# Side-chain substitutions in a minibinder against a CinA family protein

The target was a CinA family protein from Novosphingobium, possibly a single domain of it. Its site comprised an exposed β-strand, a neighboring helix and nearby loops.

Target sequence: MLKDLAAIGAEAGALLKARKQTIAVVDGSTGGLISASLLAMPGASAFFLGGSVIYSMKGRRIALGHEPGSLRGFTSATEPYALEQARLIRARHGADWGIAETGASGGSAHPLGVASGTSAIGLVGPDGIEASVLVSNESNDRLANMQLFTQAALVLLRDTLAR

Starting binder, 91 residues: MSISIKVSTGKRDKDGLRISFPEKYVREGDNVIIDVKVLFRKDGRELTVRLRYDKKTKEAEILSVEPSGAKLTSAQKERILRTFEAFFPFR

Here is the predicted structure of the unmutated complex.
Amino acid sequence: MLKDLAAIGAEAGALLKARKQTIAVVDGSTGGLISASLLAMPGASAFFLGGSVIYSMKGRRIALGHEPGSLRGFTSATEPYALEQARLIRARHGADWGIAETGASGGSAHPLGVASGTSAIGLVGPDGIEASVLVSNESNDRLANMQLFTQAALVLLRDTLAR
Amino acid sequence: MSISIKVSTGKRDKDGLRISFPEKYVREGDNVIIDVKVLFRKDGRELTVRLRYDKKTKEAEILSVEPSGAKLTSAQKERILRTFEAFFPFR
Repeated sequence: MLKDLAAIGAEAGALLKARKQTIAVVDGSTGGLISASLLAMPGASAFFLGGSVIYSMKGRRIALGHEPGSLRGFTSATEPYALEQARLIRARHGADWGIAETGASGGSAHPLGVASGTSAIGLVGPDGIEASVLVSNESNDRLANMQLFTQAALVLLRDTLAR
Repeated sequence: MSISIKVSTGKRDKDGLRISFPEKYVREGDNVIIDVKVLFRKDGRELTVRLRYDKKTKEAEILSVEPSGAKLTSAQKERILRTFEAFFPFR
């Protein structure tokens, strides 16, 4: 799991390093795997400013600051929600890029009615760049879903950086 | 099971698409033959694209597109191939 994800993370990290750009991360259902995959490459301190694992409304308020109302009207596990979290974490760290994942990995009922095996990733960068991906998988395999959602985030980042 | 992946790169991405992977596909040695559903986000056009993927080189090529006569630009073909290559090996 982490070895395969770290390979994609290293590709994205090398592109950030070449650009001399920084990133801040929100992990949701990915549980820290986006951050870990980026941090696994040597020299990651050149581009990785920080990240938060947000898994509750309290955790969101703490990690994203005093203005949680900017997420009102957004549904979790959607692209608009992920993009707003990416904007907020980017702004709080003063990073060039922000990436955020919000989803449901499976194995239990989700309190907001989000279907198991769904995740959204938002990416925000310089010059008004925004990108997002929505991933669905009809599986309740929690670890497999966490890996898939992390892969989607890292691929989105790498491909956007490589344009 | 299938994966439905939609790649969206801001509102300026005219080549944004969704690829849906089938649960089953054909293996022929190091080659995989697979039919994916492709939905273009800009116009809602939906295609079935038959791909061959070489597990040694990790490269894909488009074998055919349905409905017959559907046209793809070089940029659209590249987006389909790049997205497929990125997601298939990890499923």

In the starting design, the binder's first strand paired with the target strand around Ser132 to Ser136, while the end of the binder's helix lay against target Gln151, Ala152 and Val155. All structures were computed, and the effects on binding are estimates that no experiment has tested. Each variant was made from and compared with the template, the best design up to that point. Substituted residues always belong to the binder.

## 1. Ile5Leu

Ile5, on the binder's first strand, only grazed target Val133, Leu134 and Val135. With leucine there, the model judged binding about as likely as before, and the template was kept. Leu5 rested against target Val133, but the binder shifted, and its Ile3 exchanged target Asn137 and Leu148 for Val135. Gains and losses may have cancelled.

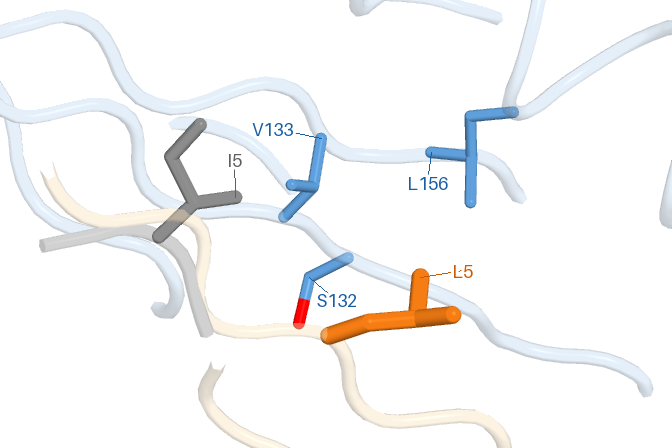
Ile5Leu near target Ser132, Val133 and Leu156, with the old binder laid onto the new pose, the old side chain gray, the new one orange and target residues blue. Dashes in these pictures mark polar contacts in a single prediction; the text follows the consensus of the predictions, so the two can differ.

## 2. Ile5Arg + Thr9Val + Arg82Trp + Ala86Leu

Ile5 lay loosely along the target strand, Thr9 brushed target Glu130 and Ala131, and Arg82 brushed Asp159. Ala86, in the helix, touched target Val155 and made a backbone hydrogen bond to Gln151. This variant was less likely to bind, by the model, and was dropped. It could not be placed reliably; a charge among the target's valines or added bulk on the helix might have been responsible.

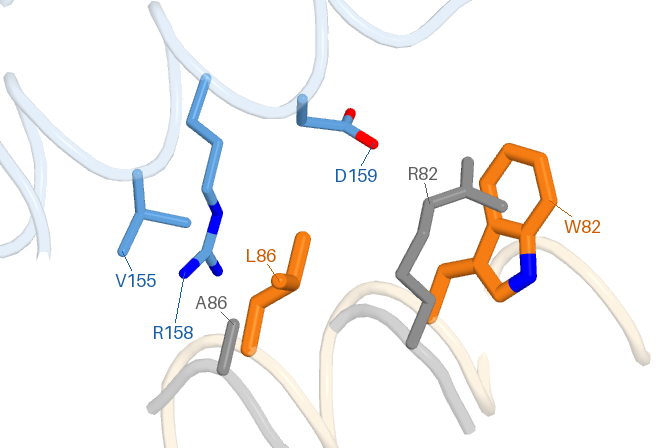
Ala86Leu and Arg82Trp beside target Val155, Arg158 and Asp159.

## 3. Ser8Gly + Arg41Gln + Arg82Lys + Phe87Leu

Ser8 hydrogen-bonded to target Glu79 and paired with the Ser132 backbone. Arg41 had no lasting partner, Arg82 skimmed target Asp159, and Phe87 sat against Ala152 and Val155. Predicted binding became far less likely, so the template stood. No dependable complex emerged. Glycine tends to loosen strands and leucine covers less surface than phenylalanine, so either could have contributed.

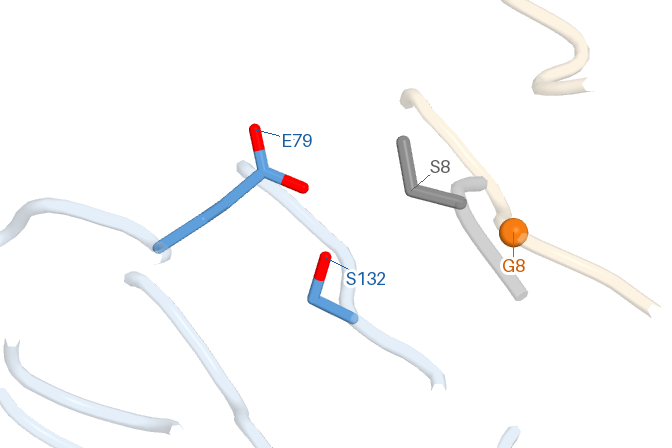
Ser8Gly with target Glu79 and Ser132.

## 4. Val7Ile + Gly10Lys + Phe87Thr

Val7 lightly met target Ser132 and Val133, Gly10 paired with the Glu130 backbone, and Phe87 covered Ala152 and Val155. The model rated the variant much less likely to bind, and it was discarded. Its position was uncertain. Small, polar threonine was probably a poor cover for a nonpolar patch, though the loop may also have needed glycine's flexibility.

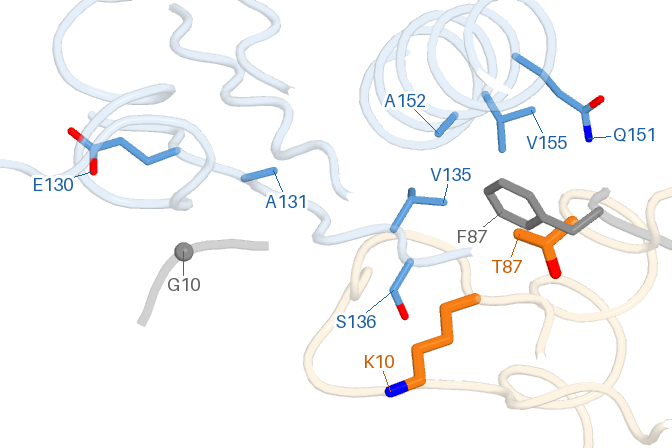
Phe87Thr and Gly10Lys, laid onto the earlier pose, with target Glu130, Gln151, Ala152 and Val155.

## 5. Met1Arg + Ser4Tyr + Ser8Leu + Ala86Asn

Met1 grazed target Asn137 and Glu138. Ser4 and Ser8 paired with the backbones of target Ser136 and Ser132, with Ser8 also bonding to Glu79, while Ala86 met Gln151 and Val155. The modeled chance of binding fell, leaving the template unchanged. No arrangement was trustworthy. Leucine's side chain cannot hydrogen-bond to a glutamate, but that was only one possible cause.

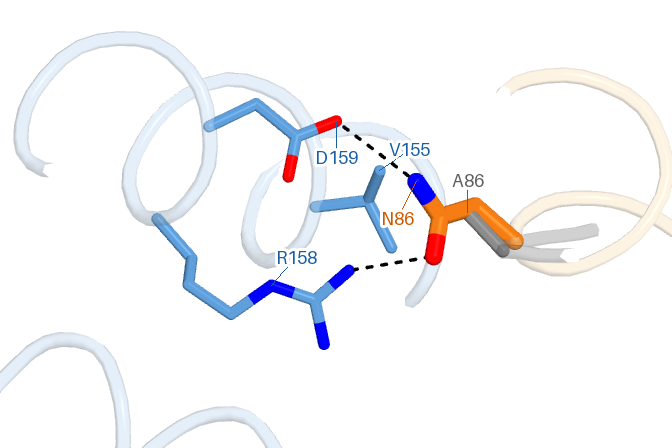
Ala86Asn near target Val155, Arg158 and Asp159.

## 6. Met1Lys

The binder's terminal methionine made only glancing contact with target Asn137 and Glu138. Lysine in its place made binding less likely in the model and was not retained. The complex lost its defined geometry, a result that such slight contacts did not explain.

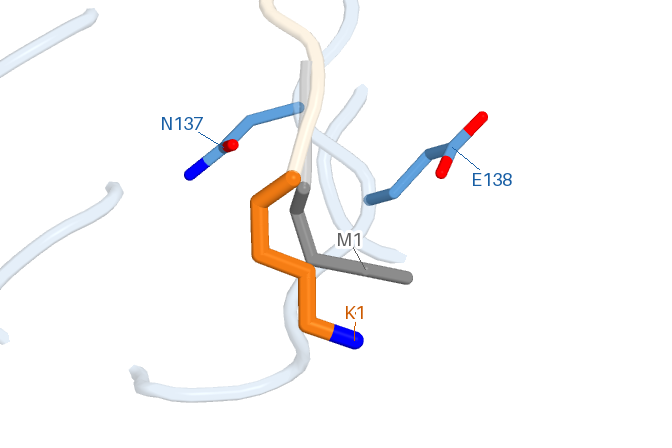
Met1Lys beside target Asn137 and Glu138.

## 7. Lys6Val

Lys6 formed a salt bridge with target Glu79 and met Leu134 through both packing and backbone pairing. The predicted likelihood of binding was essentially unchanged, and the template remained. Val6 kept only the backbone bond, while binder Arg41 took over the bridge to target Glu79, which may have offset the loss.

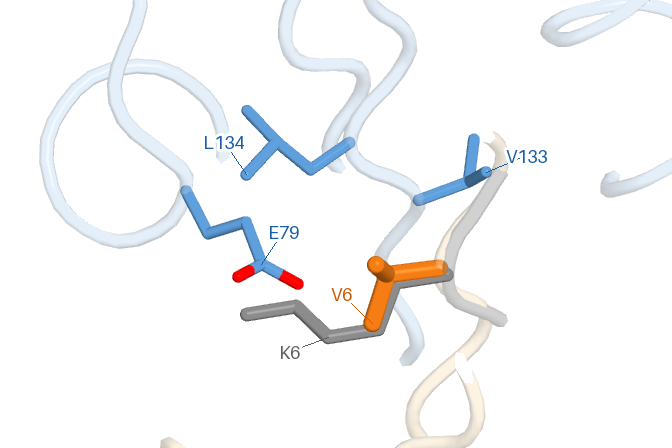
Lys6Val with target Glu79, Val133 and Leu134.

## 8. Ile3Ala + Lys6Arg + Val7Ala

Ile3 lay against target Asn137 and Leu148, Lys6 engaged Glu79 and Leu134, and Val7 brushed Ser132 and Val133. By the model, this combination was far less likely to bind, and it was set aside. It found no reliable placement. Branched side chains favor β-strands and bury more surface than alanine, so trimming them plausibly undermined the pairing.

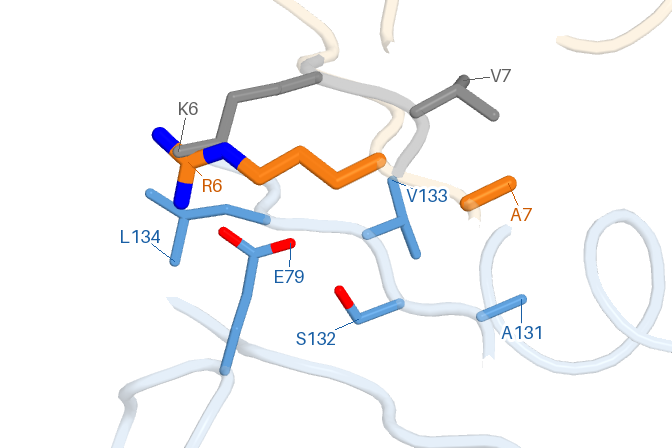
Lys6Arg and Val7Ala, laid onto the earlier pose, with target Glu79, Ser132, Val133 and Leu134.

## 9. Lys6Met + Val7Arg + Ala86Trp

Lys6 reached target Glu79 and Leu134, Val7 skimmed Ser132 and Val133, and Ala86 adjoined Gln151 and Val155. Binding was predicted to be less likely, so none of these substitutions was kept. The docking was unresolved. Since position 6 had tolerated losing its charge, arginine near a nonpolar surface or crowding by tryptophan seemed likelier causes.

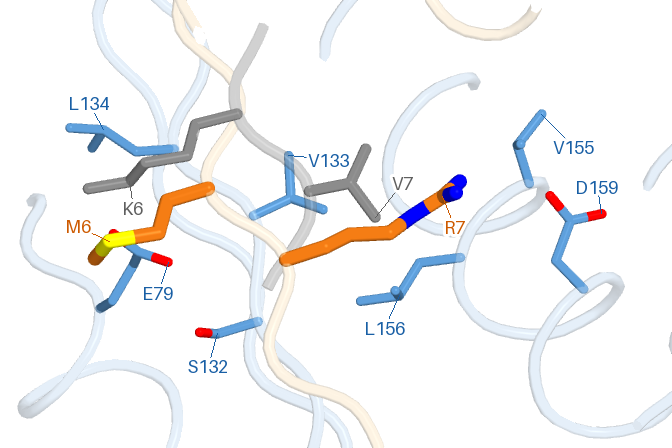
Lys6Met and Val7Arg among target Glu79, Val133, Leu134, Val155 and Asp159.

## 10. Arg41Leu + Arg82Phe + Phe87Leu

Loop residue Arg41 had no steady partner. On the helix, Arg82 grazed target Asp159 and Phe87 rested on Ala152 and Val155. The model found the variant much less likely to bind, and the template stayed. No convincing complex formed. Of the replaced residues, only Phe87 had made substantial contact, making its loss the leading suspect.

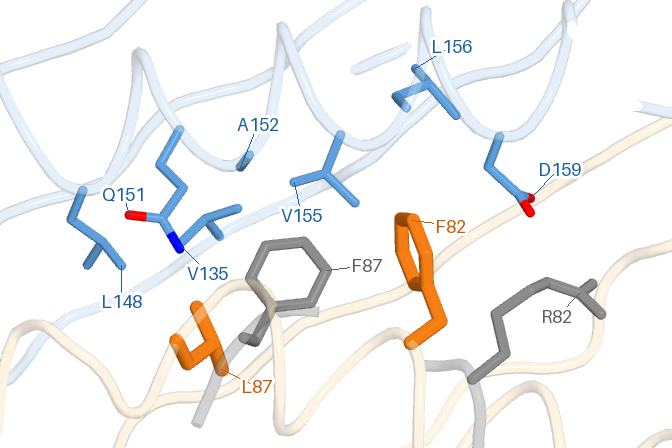
Phe87Leu and Arg82Phe facing target Gln151, Ala152, Val155 and Asp159.

## 11. Ile5Leu + Ser8Asn + Phe90Tyr

Ile5 loosely touched target Val133 to Val135, Ser8 bonded to Glu79 and Ser132, and Phe90, in the binder's tail, lay against target Asp4 and Gln151. This variant was more likely to bind, by the model, and became the template.

Leu5 now pressed against target Val133 and Val135, and binder Phe87 also reached Val133. Asn8 kept only the backbone pairing, Tyr90 had no stable partner, and binder Gly10 lost its bond to target Glu130. Closer nonpolar packing may have outweighed these losses, although Ile5Leu alone had brought no gain.

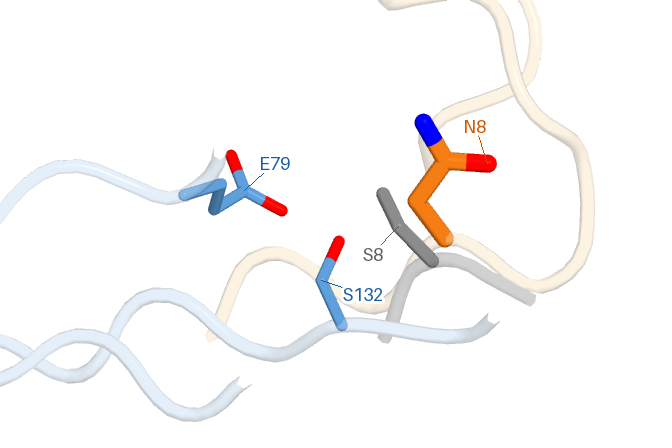
Ser8Asn with target Glu79 and Ser132.

## 12. Met1Gln + Ile3Val + Ala86Pro + Phe87Ala

Met1 brushed target Glu138, and Ile3 contacted Asn137 and Leu148. Ala86 grazed target Val155 and Arg158, while Phe87 spanned Val133, Ala152 and Val155. Modeled binding became far less likely, and the variant was rejected. It had no well-defined position. Shrinking the hydrophobic side chains probably removed packing, and proline may have distorted the helix.

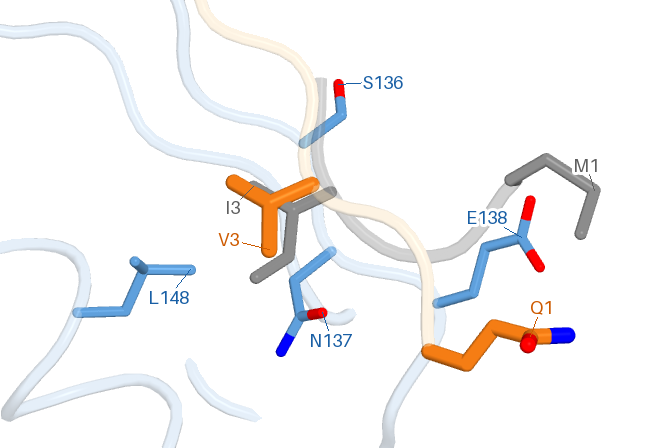
Ile3Val and Met1Gln near target Ser136, Asn137, Glu138 and Leu148.

## 13. Ser2Lys + Ser4Val + Lys6His + Arg91Ile

Ser2, Ser4 and Lys6 paired with the backbones of target Glu138, Ser136 and Leu134. Lys6 also leaned on Leu134 and bridged to Glu79, while Arg91 bridged to target Asp4. The model considered the variant more likely to bind, and all its substitutions entered the template.

The backbone pairing survived, His6 still lay against target Leu134, and Ile91 grazed Leu148. Both salt bridges disappeared, but binder Asn8 bonded to target Glu79, Thr9 met Arg163, and Gly10 regained Glu130. Valine's preference for strands may have helped, though no substitution here was tested alone.

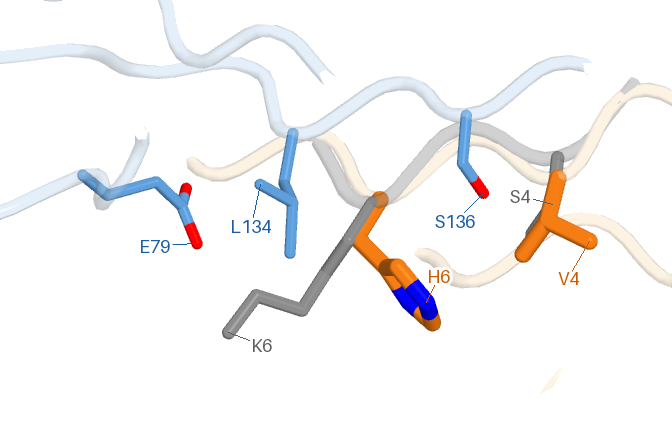
Lys6His and Ser4Val with target Glu79, Leu134 and Ser136.

## 14. Arg12Leu

Arg12, in the loop after the first strand, had no persistent contact with the target. Leucine made binding far more likely, by the model, and was carried forward. Leu12 nestled against target Arg163 and hydrogen-bonded to it through the backbone, while binder Thr9 lost that partner and Arg82 lost a salt bridge to target Asp159. Removing a positive charge probably let the loop approach the target's arginine, whose long aliphatic stem suits leucine.

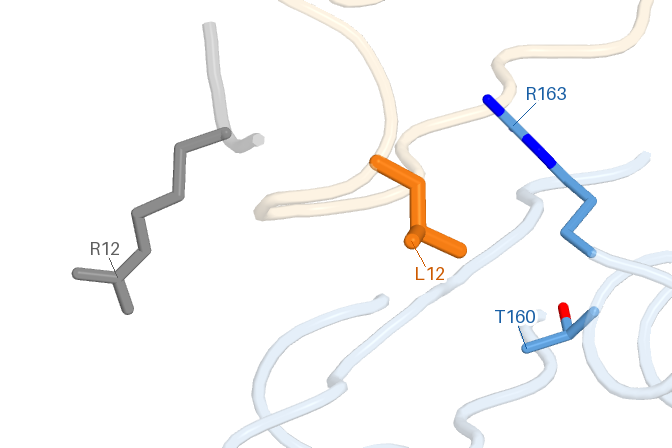
Arg12Leu near target Thr160 and Arg163, with the old binder laid onto the new pose.

## 15. Ile3Val + Asp13His + Phe87Leu + Tyr90Leu

Ile3 contacted target Asn137 and Leu148, Asp13 bridged to Arg163, and Phe87 covered Ala152 and Val155. Tyr90 by now lay against target Ile8, Gln151 and Val155 and hydrogen-bonded to Arg158. The variant was much less likely to bind in the model and was not adopted.

The binder shifted, leaving Val3 and His13 without steady partners. Leu87 met target Gln151, and Leu90 met Gln147, Leu148 and Gln151. Binder Leu12 lost its bond to target Arg163, which binder Arg79 now approached with a like charge. The interface seemed to have weakened at both ends of the strand and along the helix.

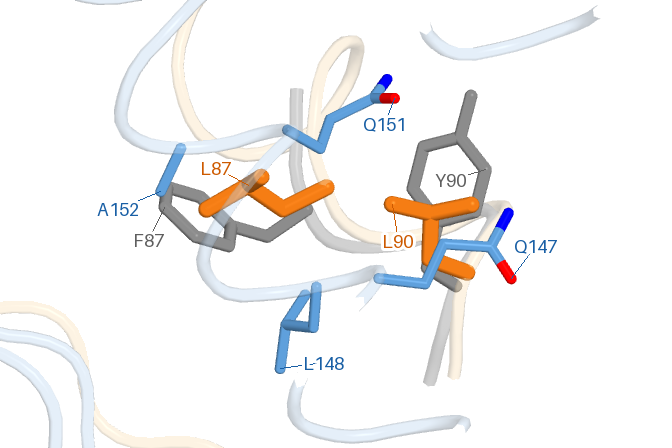
Tyr90Leu and Phe87Leu with target Gln147, Leu148, Gln151 and Ala152, the old binder laid onto the new pose.

## 16. Met1Leu + Lys11Val + Asp13Glu + Phe87Met

Met1 rested on target Asn137, Lys11 bonded to the Asp127 backbone, Asp13 bridged to Arg163, and Phe87 lay over Ala152 and Val155. The predicted chance of binding dropped sharply, and the template was retained. No credible placement was found. Flexible methionine may have replaced the flat ring poorly, and valine lacks lysine's hydrogen-bonding amine.

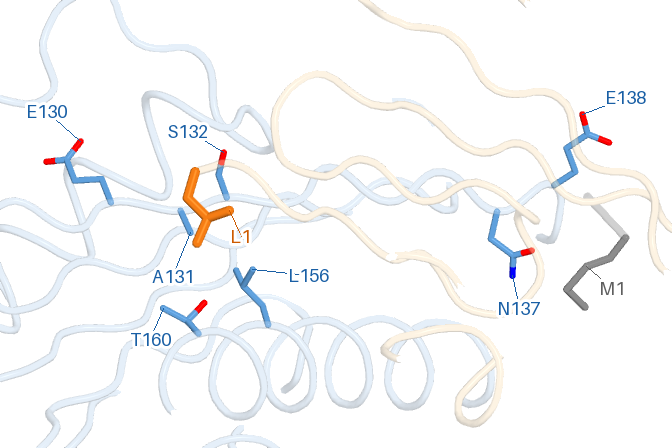
Met1Leu, laid onto the earlier pose, with target residues including Asn137 and Glu138.

## The best design and the target's preferences

Variant 14 was the best overall, with a confidently modeled interface, and was predicted to be far more likely to bind than the starting design. It carried Ser2Lys + Ser4Val + Ile5Leu + Lys6His + Ser8Asn + Arg12Leu + Phe90Tyr + Arg91Ile.

Final binder: MKIVLHVNTGKLDKDGLRISFPEKYVREGDNVIIDVKVLFRKDGRELTVRLRYDKKTKEAEILSVEPSGAKLTSAQKERILRTFEAFFPYI

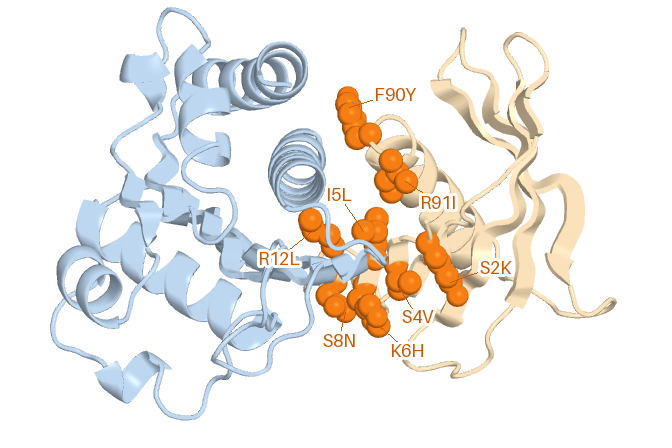
The final complex, with the target pale blue, the binder pale orange and side chains that differ from the start as orange spheres.

The predictions favored backbone pairing of binder positions 2, 4, 6, 8 and 10 with the target from Glu138 back to Glu130. Between these, hydrophobic Ile3, Leu5 and Val7 covered target Leu148, Val135 and Val133. Position 6 did not need a positive charge, and polar Asn8 served as a partner for target Glu79.

At the target helix, the model favored aromatic side chains: Phe87 over target Ala152 and Val155, and Tyr90 reaching Arg158. Around target Arg163, it favored nonpolar Leu12, the clearest single gain, next to acidic Asp13.

The predictions argued against a positive charge at binder position 1 or 12. Every variant that replaced Phe87 or shortened Ile3 was far less likely to bind, and every one that replaced Ala86 also lost ground. Those substitutions always came with others, so the case for avoiding them rested on their recurrence.